Mutating a minibinder against the gliding motility lipoprotein GldH

The binder covers a surface of GldH, a gliding motility lipoprotein from Bacteroidota, that consists mostly of loops with a small patch of strands beside them. The site offers aromatic side chains to pack against and exposed backbone groups to hydrogen-bond with. Every structure and binding effect described here is a computer prediction, not a measurement.

Target sequence: MVKMVSQKDDPIADVTNLKTKAIKVNKMCRYTSLAPLLLIIAAAFNLSSCDERPYFEEYLKVDQSGWIADSSARFQVEIEDTSSAYALVFNLRANDNYPYSNLYLFRKILSEESTEYADTAQLFLADAYGRWLGDGIGELKTFQRAYRREPLSFRKKGVYTFEFSQAMRTKALTGVEEVGLTVYKIEDGKDNK

Starting binder, 63 residues: MSKMEKRGYKVMDELAKMGLTDDKEIKKEKLKLMKKHGVLFDGNPEDLSFYLPGIKEFIKEKQ

This is the structural model for those sequences.
């Protein structure tokens, strides 16, 4: 069973908050230098980026003809530990030809047995001035959005399918390059302080 | 500057010239101007509430 709290409006940088909490403990681990030997410098490098590997991460390429309204992006994630919570991040990579300042998504979570959750989410991709709210230099922007504010809990082990489909009023949504899902496992809450 | 941003500034400039003070009118006219300049937005004027603080700040700066 998945906790069912649907929220979409706020560009909550929950991804940043989750990573910040996980990273805060650590680190400077990206070094090739010998500085750690003897120097305080080393003490700081235990580095959050070494420990930030996602539990699941996958991107699907969108066909050149556009993201078709009847075509969902599907991600199958095996949940083995029901005592942990999972933070989900929806990822979108879009080019400068994306025509809208927003994106509506149909979102579903399917267990092996049933649809556990379904809603419609709205993402704002540009601000009031039309400035893209995604990351990247040049034409391609990456938009990362928490599935919701709080991590998800699952009561049963199994393979869960996370579906995303565009809910715009268009058959073929242009300008979308990739759609992705990243999942972080949050163990017992101590690392989220 | 992106294509979206160039169009967005045109929308904001025209909106500010209208002298609107009512939130509902601002959102309604913003959406019309967005369509006029090719800044597409799928939704009703009420769905523009997210943008309203930025719009009001821009209008204030133009006065």
């Amino acid at each position: 069973m998945v906790k069912m709290v649907s929220q979409k409006d706020d560009p909550i940088a929950d991804v940043t908050n989750l990573k910040t909490k996980a990273i805060k403990v650590n680190k400077m681990c990206r070094y090739t230098s010998l500085a750690p030997l003897l120097l305080i410098i080393a003490a700081a490098f235990n580095l959050s980026s070494c420990d930030e590997r996602p539990y699941f991460e996958e991107y699907l390429k969108v066909d050149q003809s556009g993201w078709i309204a009847d075509s969902s992006a599907r991600f199958q994630v095996e949940i083995e530990d029901t005592s942990s919570a999972y933070a989900l991040v929806f990822n979108l990579r879009a080019n400068d030809n994306y025509p809208y300042s927003n994106l509506y998504l149909f979102r579903k979570i399917l267990s092996e047995e049933s649809t556990e959750y379904a809603d419609t989410a709205q993402l704002f991709l540009a601000d009031a001035y039309g400035r893209w709210l995604g990351d990247g230099i040049g034409e391609l922007k990456t938009f990362q959005r928490a599935y919701r504010r709080e991590p998800l809990s699952f009561r049963k082990k199994g393979v869960y399918t996370f579906e995303f489909s565009q809910a715009m009023r268009t058959k073929a949504l242009t300008g979308v390059e990739e759609v992705g899902l990243t999942v972080y496992k949050i163990e017992d809450g101590k690392d989220n302080k | 500057m992106s294509k979206m941003e160039k169009r967005g500034y045109k929308v904001m400039d025209e909106l500010a010239k209208m002298g609107l003070t009512d939130d509902k009118e601002i959102k309604k006219e913003k959406l019309k101007l967005m369509k006029k300049h090719g800044v597409l937005f799928d939704g009703n004027p009420e769905d523009l509430s997210f943008y309203l603080p930025g719009i009001k700040e821009f209008i204030k700066e133009k006065q």

In the starting model, binder helix 1 lies along the target loop from Ala128 to Trp132, and helix 2 reaches the same loop through Lys30. The binder loop carrying Leu40, Phe41 and Asp42 runs beside target Pro99 to Asn102 and extends to target Met168 and Arg169. Helix 3 sets Phe50 and Tyr51 against target Phe124. Each step mutates the template, meaning the best design so far, and is compared with it.

Step 1 is F58H, and its predicted effect on binding is favorable. Binder Phe58, in helix 3, rests against target Tyr129. Histidine keeps that contact and adds a hydrogen bond to the tyrosine, while binder Tyr51 loses its packing against target Ala126. A ring with polar nitrogens probably suits this partner because tyrosine is itself both aromatic and polar. The variant becomes the template.

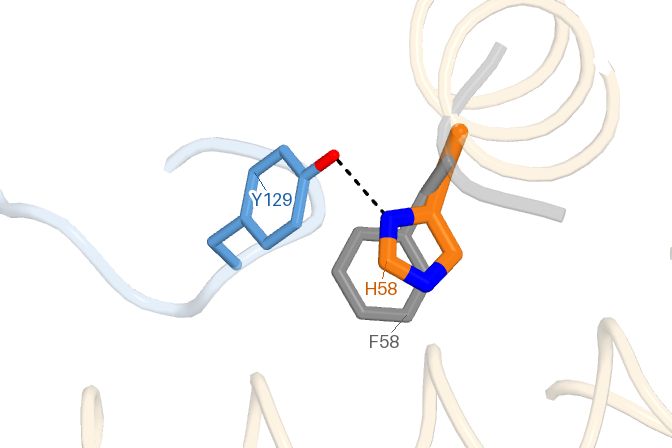
F58H beside target Tyr129, with the old side chain in gray, the new one in orange and the target in blue. The close-ups each come from a single predicted structure, whose polar contacts are dashed; the discussion ignores those that don't recur across predictions.

In step 2, the likely effect of E5L is that predicted binding gets much weaker. Binder Glu5, in helix 1, lies against target Arg131. Leucine touches target Tyr129 and Gly130 as well, and binder Phe50 picks up target Ile12, so the added contacts do not explain the loss. One possibility is that a negative charge near the arginine is worth more than extra nonpolar packing. The template keeps Glu5.

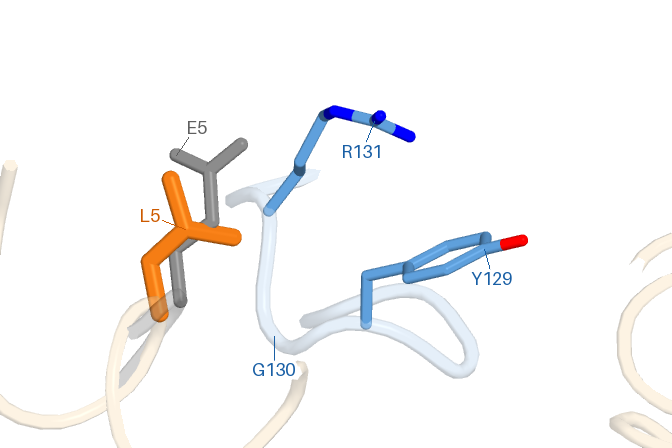
E5L with target Tyr129, Gly130 and Arg131.

For step 3, M4N/E5K/M12D/F41L, the computed binding call is greatly weakened relative to the template. In helix 1, binder Met4 contacts target Tyr100, Ser101, Gly130 and Trp132, Glu5 meets target Arg131, and Met12 covers target Ala128 and Tyr129. Binder Phe41, in the loop, leans on target Asn102 and Phe124. The variant cannot be placed reliably, so its contacts are unknown. Making both methionines polar, putting a lysine near an arginine and removing a ring could each contribute, and none is carried forward.

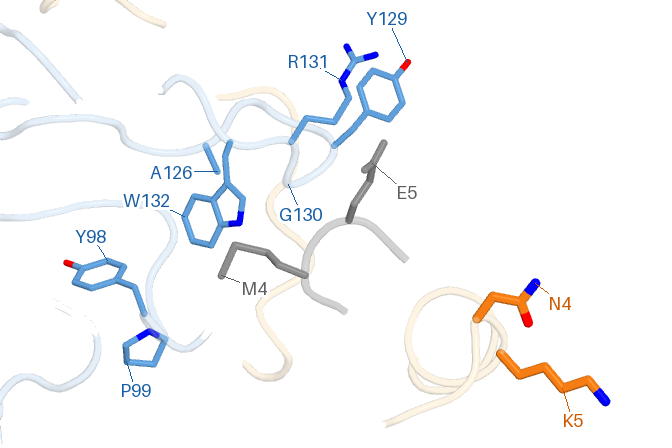
M4N and E5K, laid onto the template's pose, with target Tyr98, Pro99, Ala126 and Tyr129 to Trp132.

Step 4 combines G8W/F41H/E46I/E61L, and the predicted effect on binding is strongly unfavorable. In the template, Gly8 of helix 1 just grazes target Ala128 and Tyr129, and Phe41 sits against target Asn102 and Phe124. In helix 3, Glu46 has no lasting contact and Glu61 only brushes target Tyr129. No dependable bound arrangement emerges for the variant. Tryptophan may be too bulky for the glycine's space, or histidine may replace the phenylalanine poorly, but these causes cannot be separated. The template stands.

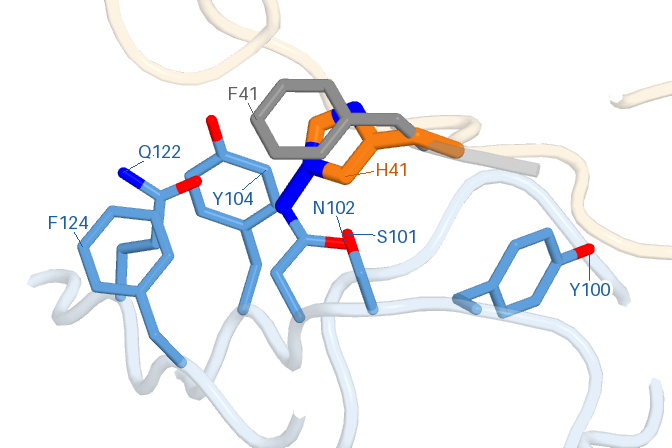
F41H among target Tyr100, Ser101, Asn102, Tyr104, Gln122 and Phe124.

With K30Q/D47L/Y51M/H58E in step 5, binding is expected to get much weaker. Binder Lys30 hydrogen-bonds to the backbone of target Ala128, and Asp47, in helix 3, lightly touches the target strands. Binder Tyr51 packs against target Phe124, Asp127 and Ala128 and hydrogen-bonds to Ser101 and the Ala126 backbone, while binder His58 holds target Tyr129. The variant's position is too uncertain to assign new contacts. Losing rings that both pack and hydrogen-bond is a plausible cause, though no single mutation can be blamed. The set is dropped.

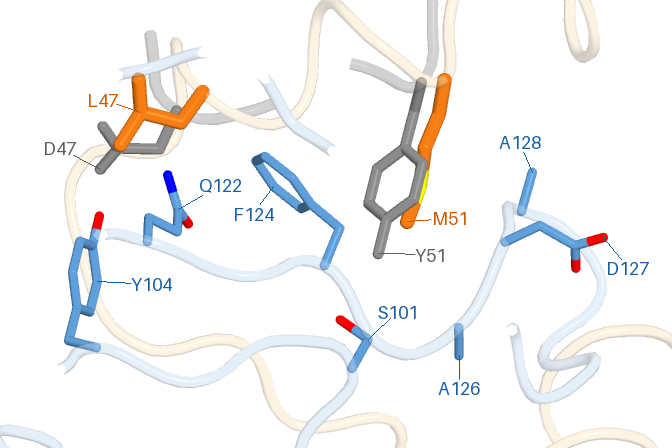
Y51M and D47L with target Ser101, Tyr104, Gln122, Phe124 and Ala126 to Ala128.

For step 6, Y51E alone, the computed call is that binding is greatly weakened relative to the template. Glutamate has neither the ring that binder Tyr51 lays against target Phe124, Asp127 and Ala128 nor a hydroxyl to donate a hydrogen bond to the Ala126 backbone. It would also bring a negative charge near target Asp127. The model finds no trustworthy placement for the variant, which suggests that this helix 3 tyrosine is an anchor and that its loss may have mattered in step 5 too. Tyr51 stays.

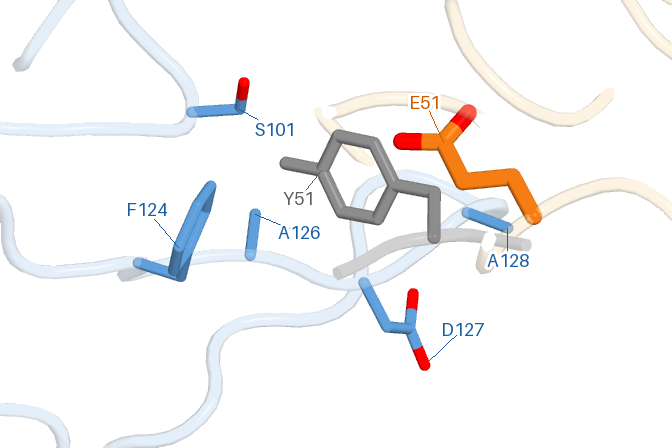
Y51E with target Ser101, Phe124, Ala126, Asp127 and Ala128.

Step 7 is D42Q, whose modelled effect on binding is favorable. From the binder loop, Asp42 packs against target Tyr100, Met168 and Arg169, forming a salt bridge with the arginine and a hydrogen bond to its backbone. Glutamine gives up both of those bonds and lies against target Tyr104, Met168 and Arg169. Its backbone still bonds to target Asn102, and binder Leu40 gains a backbone-to-backbone hydrogen bond with target Pro99. The longer, neutral side chain may let the loop settle more comfortably, outweighing the lost charge pair. Gln42 joins the template.

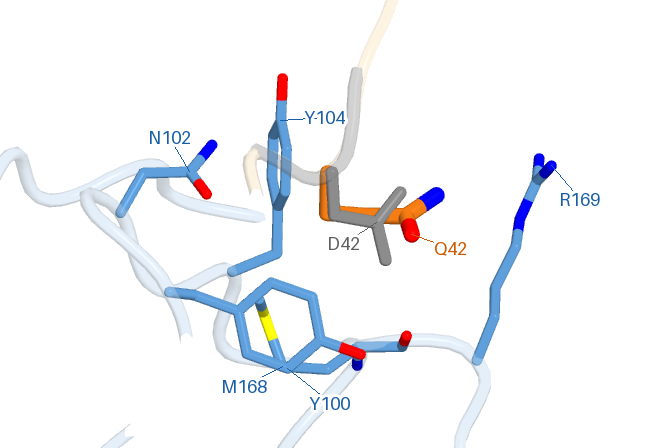
D42Q with target Tyr100, Asn102, Tyr104, Met168 and Arg169.

In step 8, G54Q is expected to make binding neither stronger nor weaker. Binder Gly54, in helix 3, scarcely reaches target Tyr129. Glutamine stretches along target Asp127, Ala128 and Tyr129, hydrogen-bonding to the aspartate and to the alanine's backbone. Binder Tyr51 gains packing against target Ala126 but loses its hydrogen bond to target Ser101. That loss, with the cost of ordering and dehydrating a flexible polar side chain, may cancel the gains. The template is unchanged.

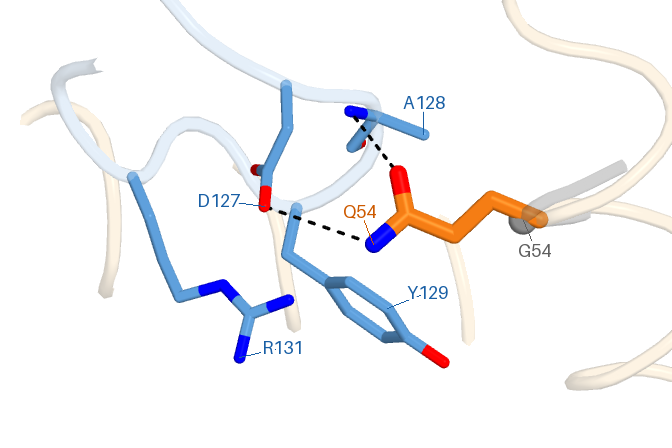
G54Q with target Asp127, Ala128, Tyr129 and Arg131.

For step 9, K30Y, the computed binding call is about unchanged relative to the template. From helix 2, lysine and tyrosine both hydrogen-bond to the backbone of target Ala128, and the tyrosine also packs against that residue. Either donor seems to serve, and contact with so small a side chain apparently adds little here. The template keeps Lys30.

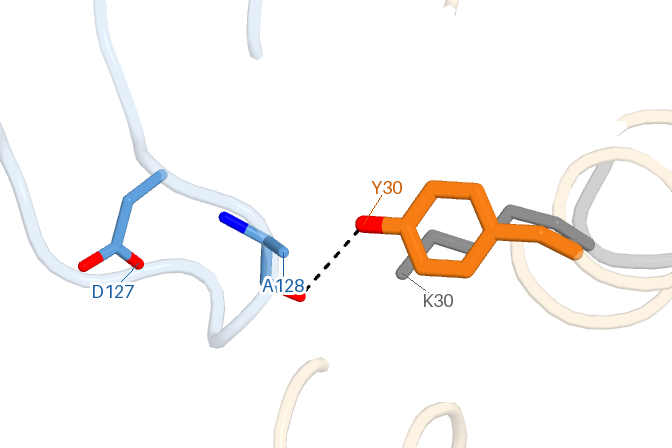
K30Y beside target Asp127 and Ala128.

Step 10 is M4S, and its predicted effect on binding is essentially null. Binder Met4 rests on target Tyr100, Gly130 and Trp132. Serine keeps the Trp132 contact and hydrogen-bonds to the Gly130 backbone, while binder Tyr51 loses its bond to target Ser101. A polar link to the target backbone appears able to make up for reduced packing in this part of helix 1. The mutation is not kept.

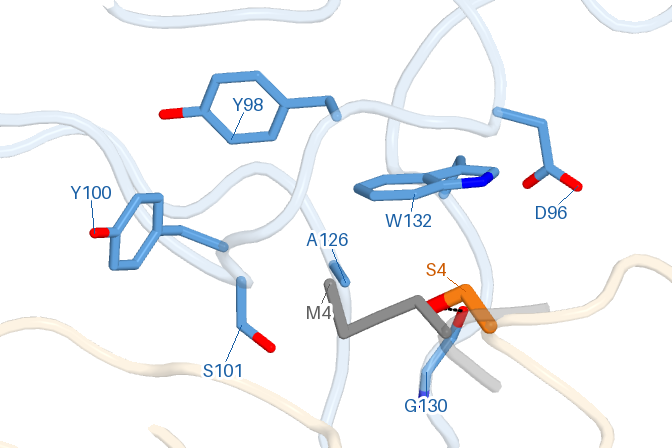
M4S with target Asp96, Tyr98, Tyr100, Ser101, Ala126, Gly130 and Trp132.

In step 11, the likely effect of M4R/Y9R/K30Y/G54Q is that predicted binding gets stronger. Binder Arg4 gives up the methionine's contact with target Tyr100, retains Gly130 and Trp132, and hydrogen-bonds to the backbone of target Tyr98. Binder Arg9, also in helix 1, lies against target Tyr129 as the tyrosine did, although its charge is close to target Arg131. Binder Tyr30 and Gln54 repeat the contacts they made singly, and Tyr51 gains packing against target Ala126. Binder Lys3 loses its hydrogen bonds to target Asp96 and Asn97, and binder Glu5 loses a backbone bond with target Gly130.

Since K30Y and G54Q are each neutral alone, the gain may come from one or both arginines, whose long stems can pack while their tips stay polar, or from the combination. Neither arginine is tested separately. All four mutations enter the template.

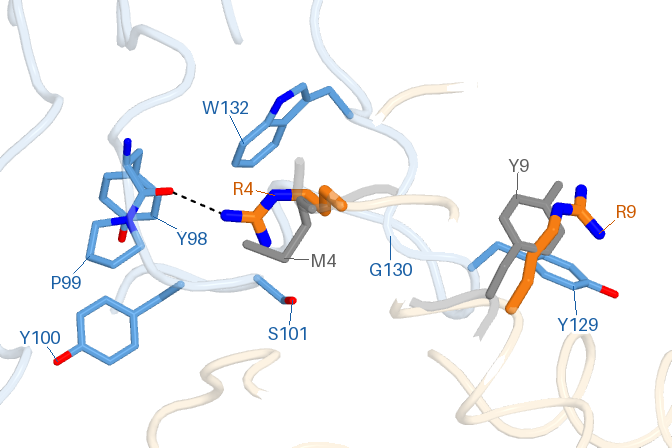
M4R and Y9R with target Tyr98 to Ser101, Tyr129, Gly130 and Trp132.

Step 12 combines R4K/E5W/Q42M/Y51R, and the modelled effect on binding is strongly unfavorable. The binder shifts on the target. Its Lys4 lacks the arginine's bond to target Tyr98 and makes only glancing contact, while Trp5 lies against target Tyr129 as well as Arg131. Binder Met42 loses the glutamine's hold on target Asn102, Tyr104, Met168 and Arg169 and merely brushes Tyr100. Binder Arg51 hydrogen-bonds to target Ser101 and Ala126 but no longer covers Phe124. Packing of binder Met12 against target Ala128 and of binder Leu40 against target Pro99 also goes. These losses probably outweigh the new contacts and the separation of binder Arg9 from target Arg131, though each mutation's share is unknown. The template stands.

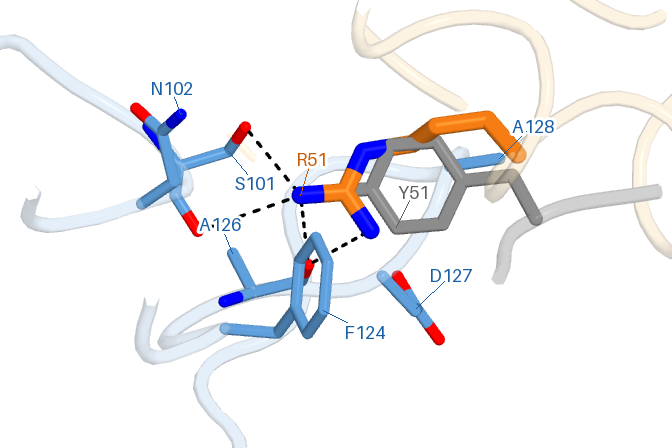
Y51R with target Ser101, Asn102, Phe124 and Ala126 to Ala128.

With E61L in step 13, binding is expected to get neither stronger nor weaker. Binder Glu61, near the end of helix 3, only skims target Tyr129, and leucine makes no sustained contact. The position seems peripheral, which also makes E61L a less likely cause of the result in step 4. Glu61 stays.

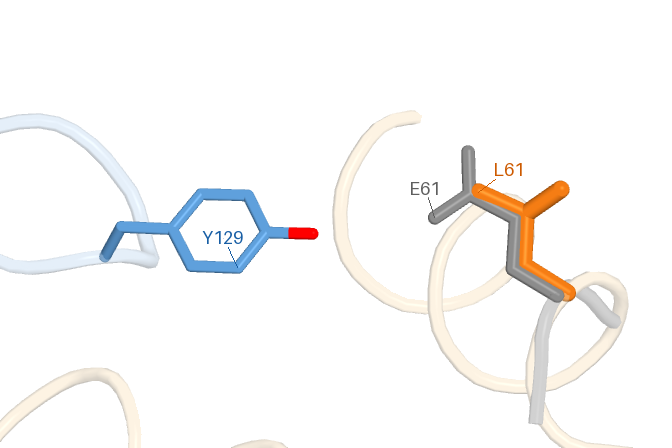
E61L with target Tyr129.

For step 14, F50I, the computed call is that binding is about level with the template. Binder Phe50, in helix 3, spans target Pro11 and Phe124, whereas isoleucine reaches only Phe124. Binder Leu40 trades a backbone hydrogen bond to target Ser101 for one with Pro99, and binder Gln42 loses its packing against target Arg169. Nonpolar cover for Phe124 appears sufficient from this position, with or without a ring. The template keeps Phe50.

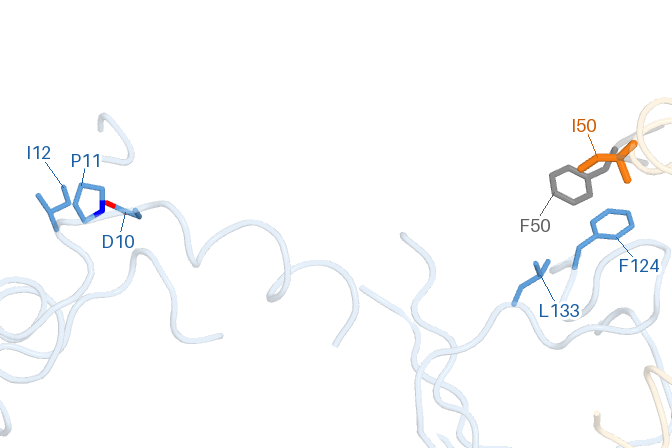
F50I with target Asp10, Pro11, Ile12, Phe124 and Leu133.

Step 15 is E61N, and its predicted effect on binding is close to null. The faint contact of binder Glu61 with target Tyr129 gives way to an asparagine with no regular partner on the target. Acidic, nonpolar and neutral polar side chains fare alike here, as would suit a position at the fringe of the interface. The mutation is not kept.

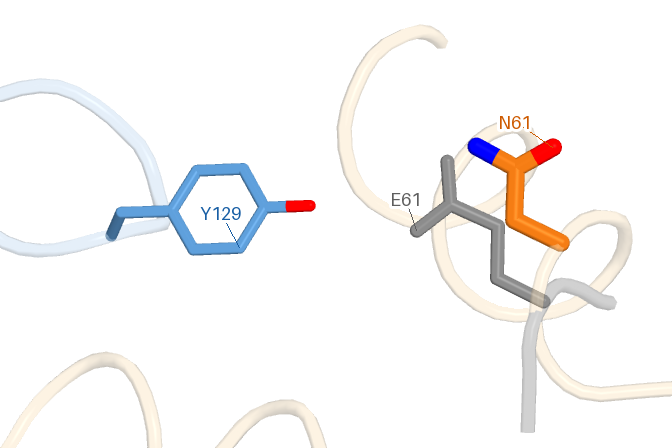
E61N with target Tyr129.

The best design overall is the template from step 11, which carries M4R/Y9R/K30Y/D42Q/G54Q/F58H. It is predicted to bind far better than the starting binder, and its interface is modelled with confidence.

Final binder: MSKREKRGRKVMDELAKMGLTDDKEIKKEYLKLMKKHGVLFQGNPEDLSFYLPQIKEHIKEKQ

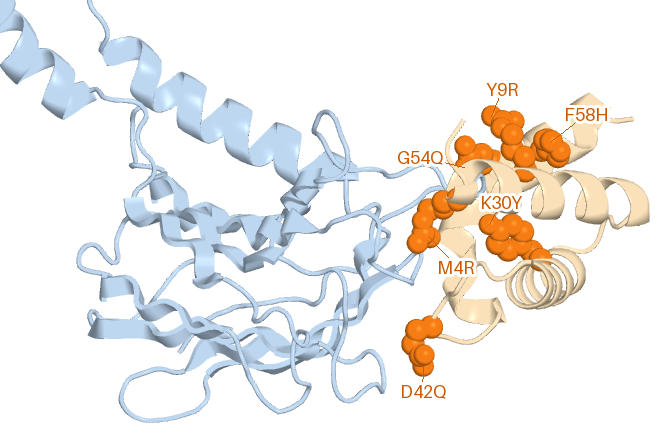
The whole final complex, with the target in pale blue, the binder in pale orange and the side chains that differ from the start as orange spheres.

The predictions favor a binder that meets the target stretch from Phe124 to Trp132 with side chains able both to pack and to hydrogen-bond. Binder Tyr51 is the clearest anchor, and histidine is preferred to phenylalanine at binder position 58, facing target Tyr129. In the binder loop, Leu40 bonds through its backbone to target Ser101, Phe41 covers target Asn102 and Phe124, and neutral Gln42 is favored over a salt-bridging aspartate. Binder Arg4, Arg9, Tyr30 and Gln54 are favored as a group. Binder position 50 accepts phenylalanine or isoleucine against target Phe124, and position 61 tolerates every residue tried singly.

The predictions disfavor glutamate at binder position 51 and leucine in place of binder Glu5 beside target Arg131. Every variant that replaces binder Glu5 or Tyr51 fares much worse. So do those that alter binder Gly8, Met12 or Phe41, although these change only alongside other mutations. Extra contacts alone are an unreliable guide on this surface, since they can accompany unchanged or much weaker predicted binding.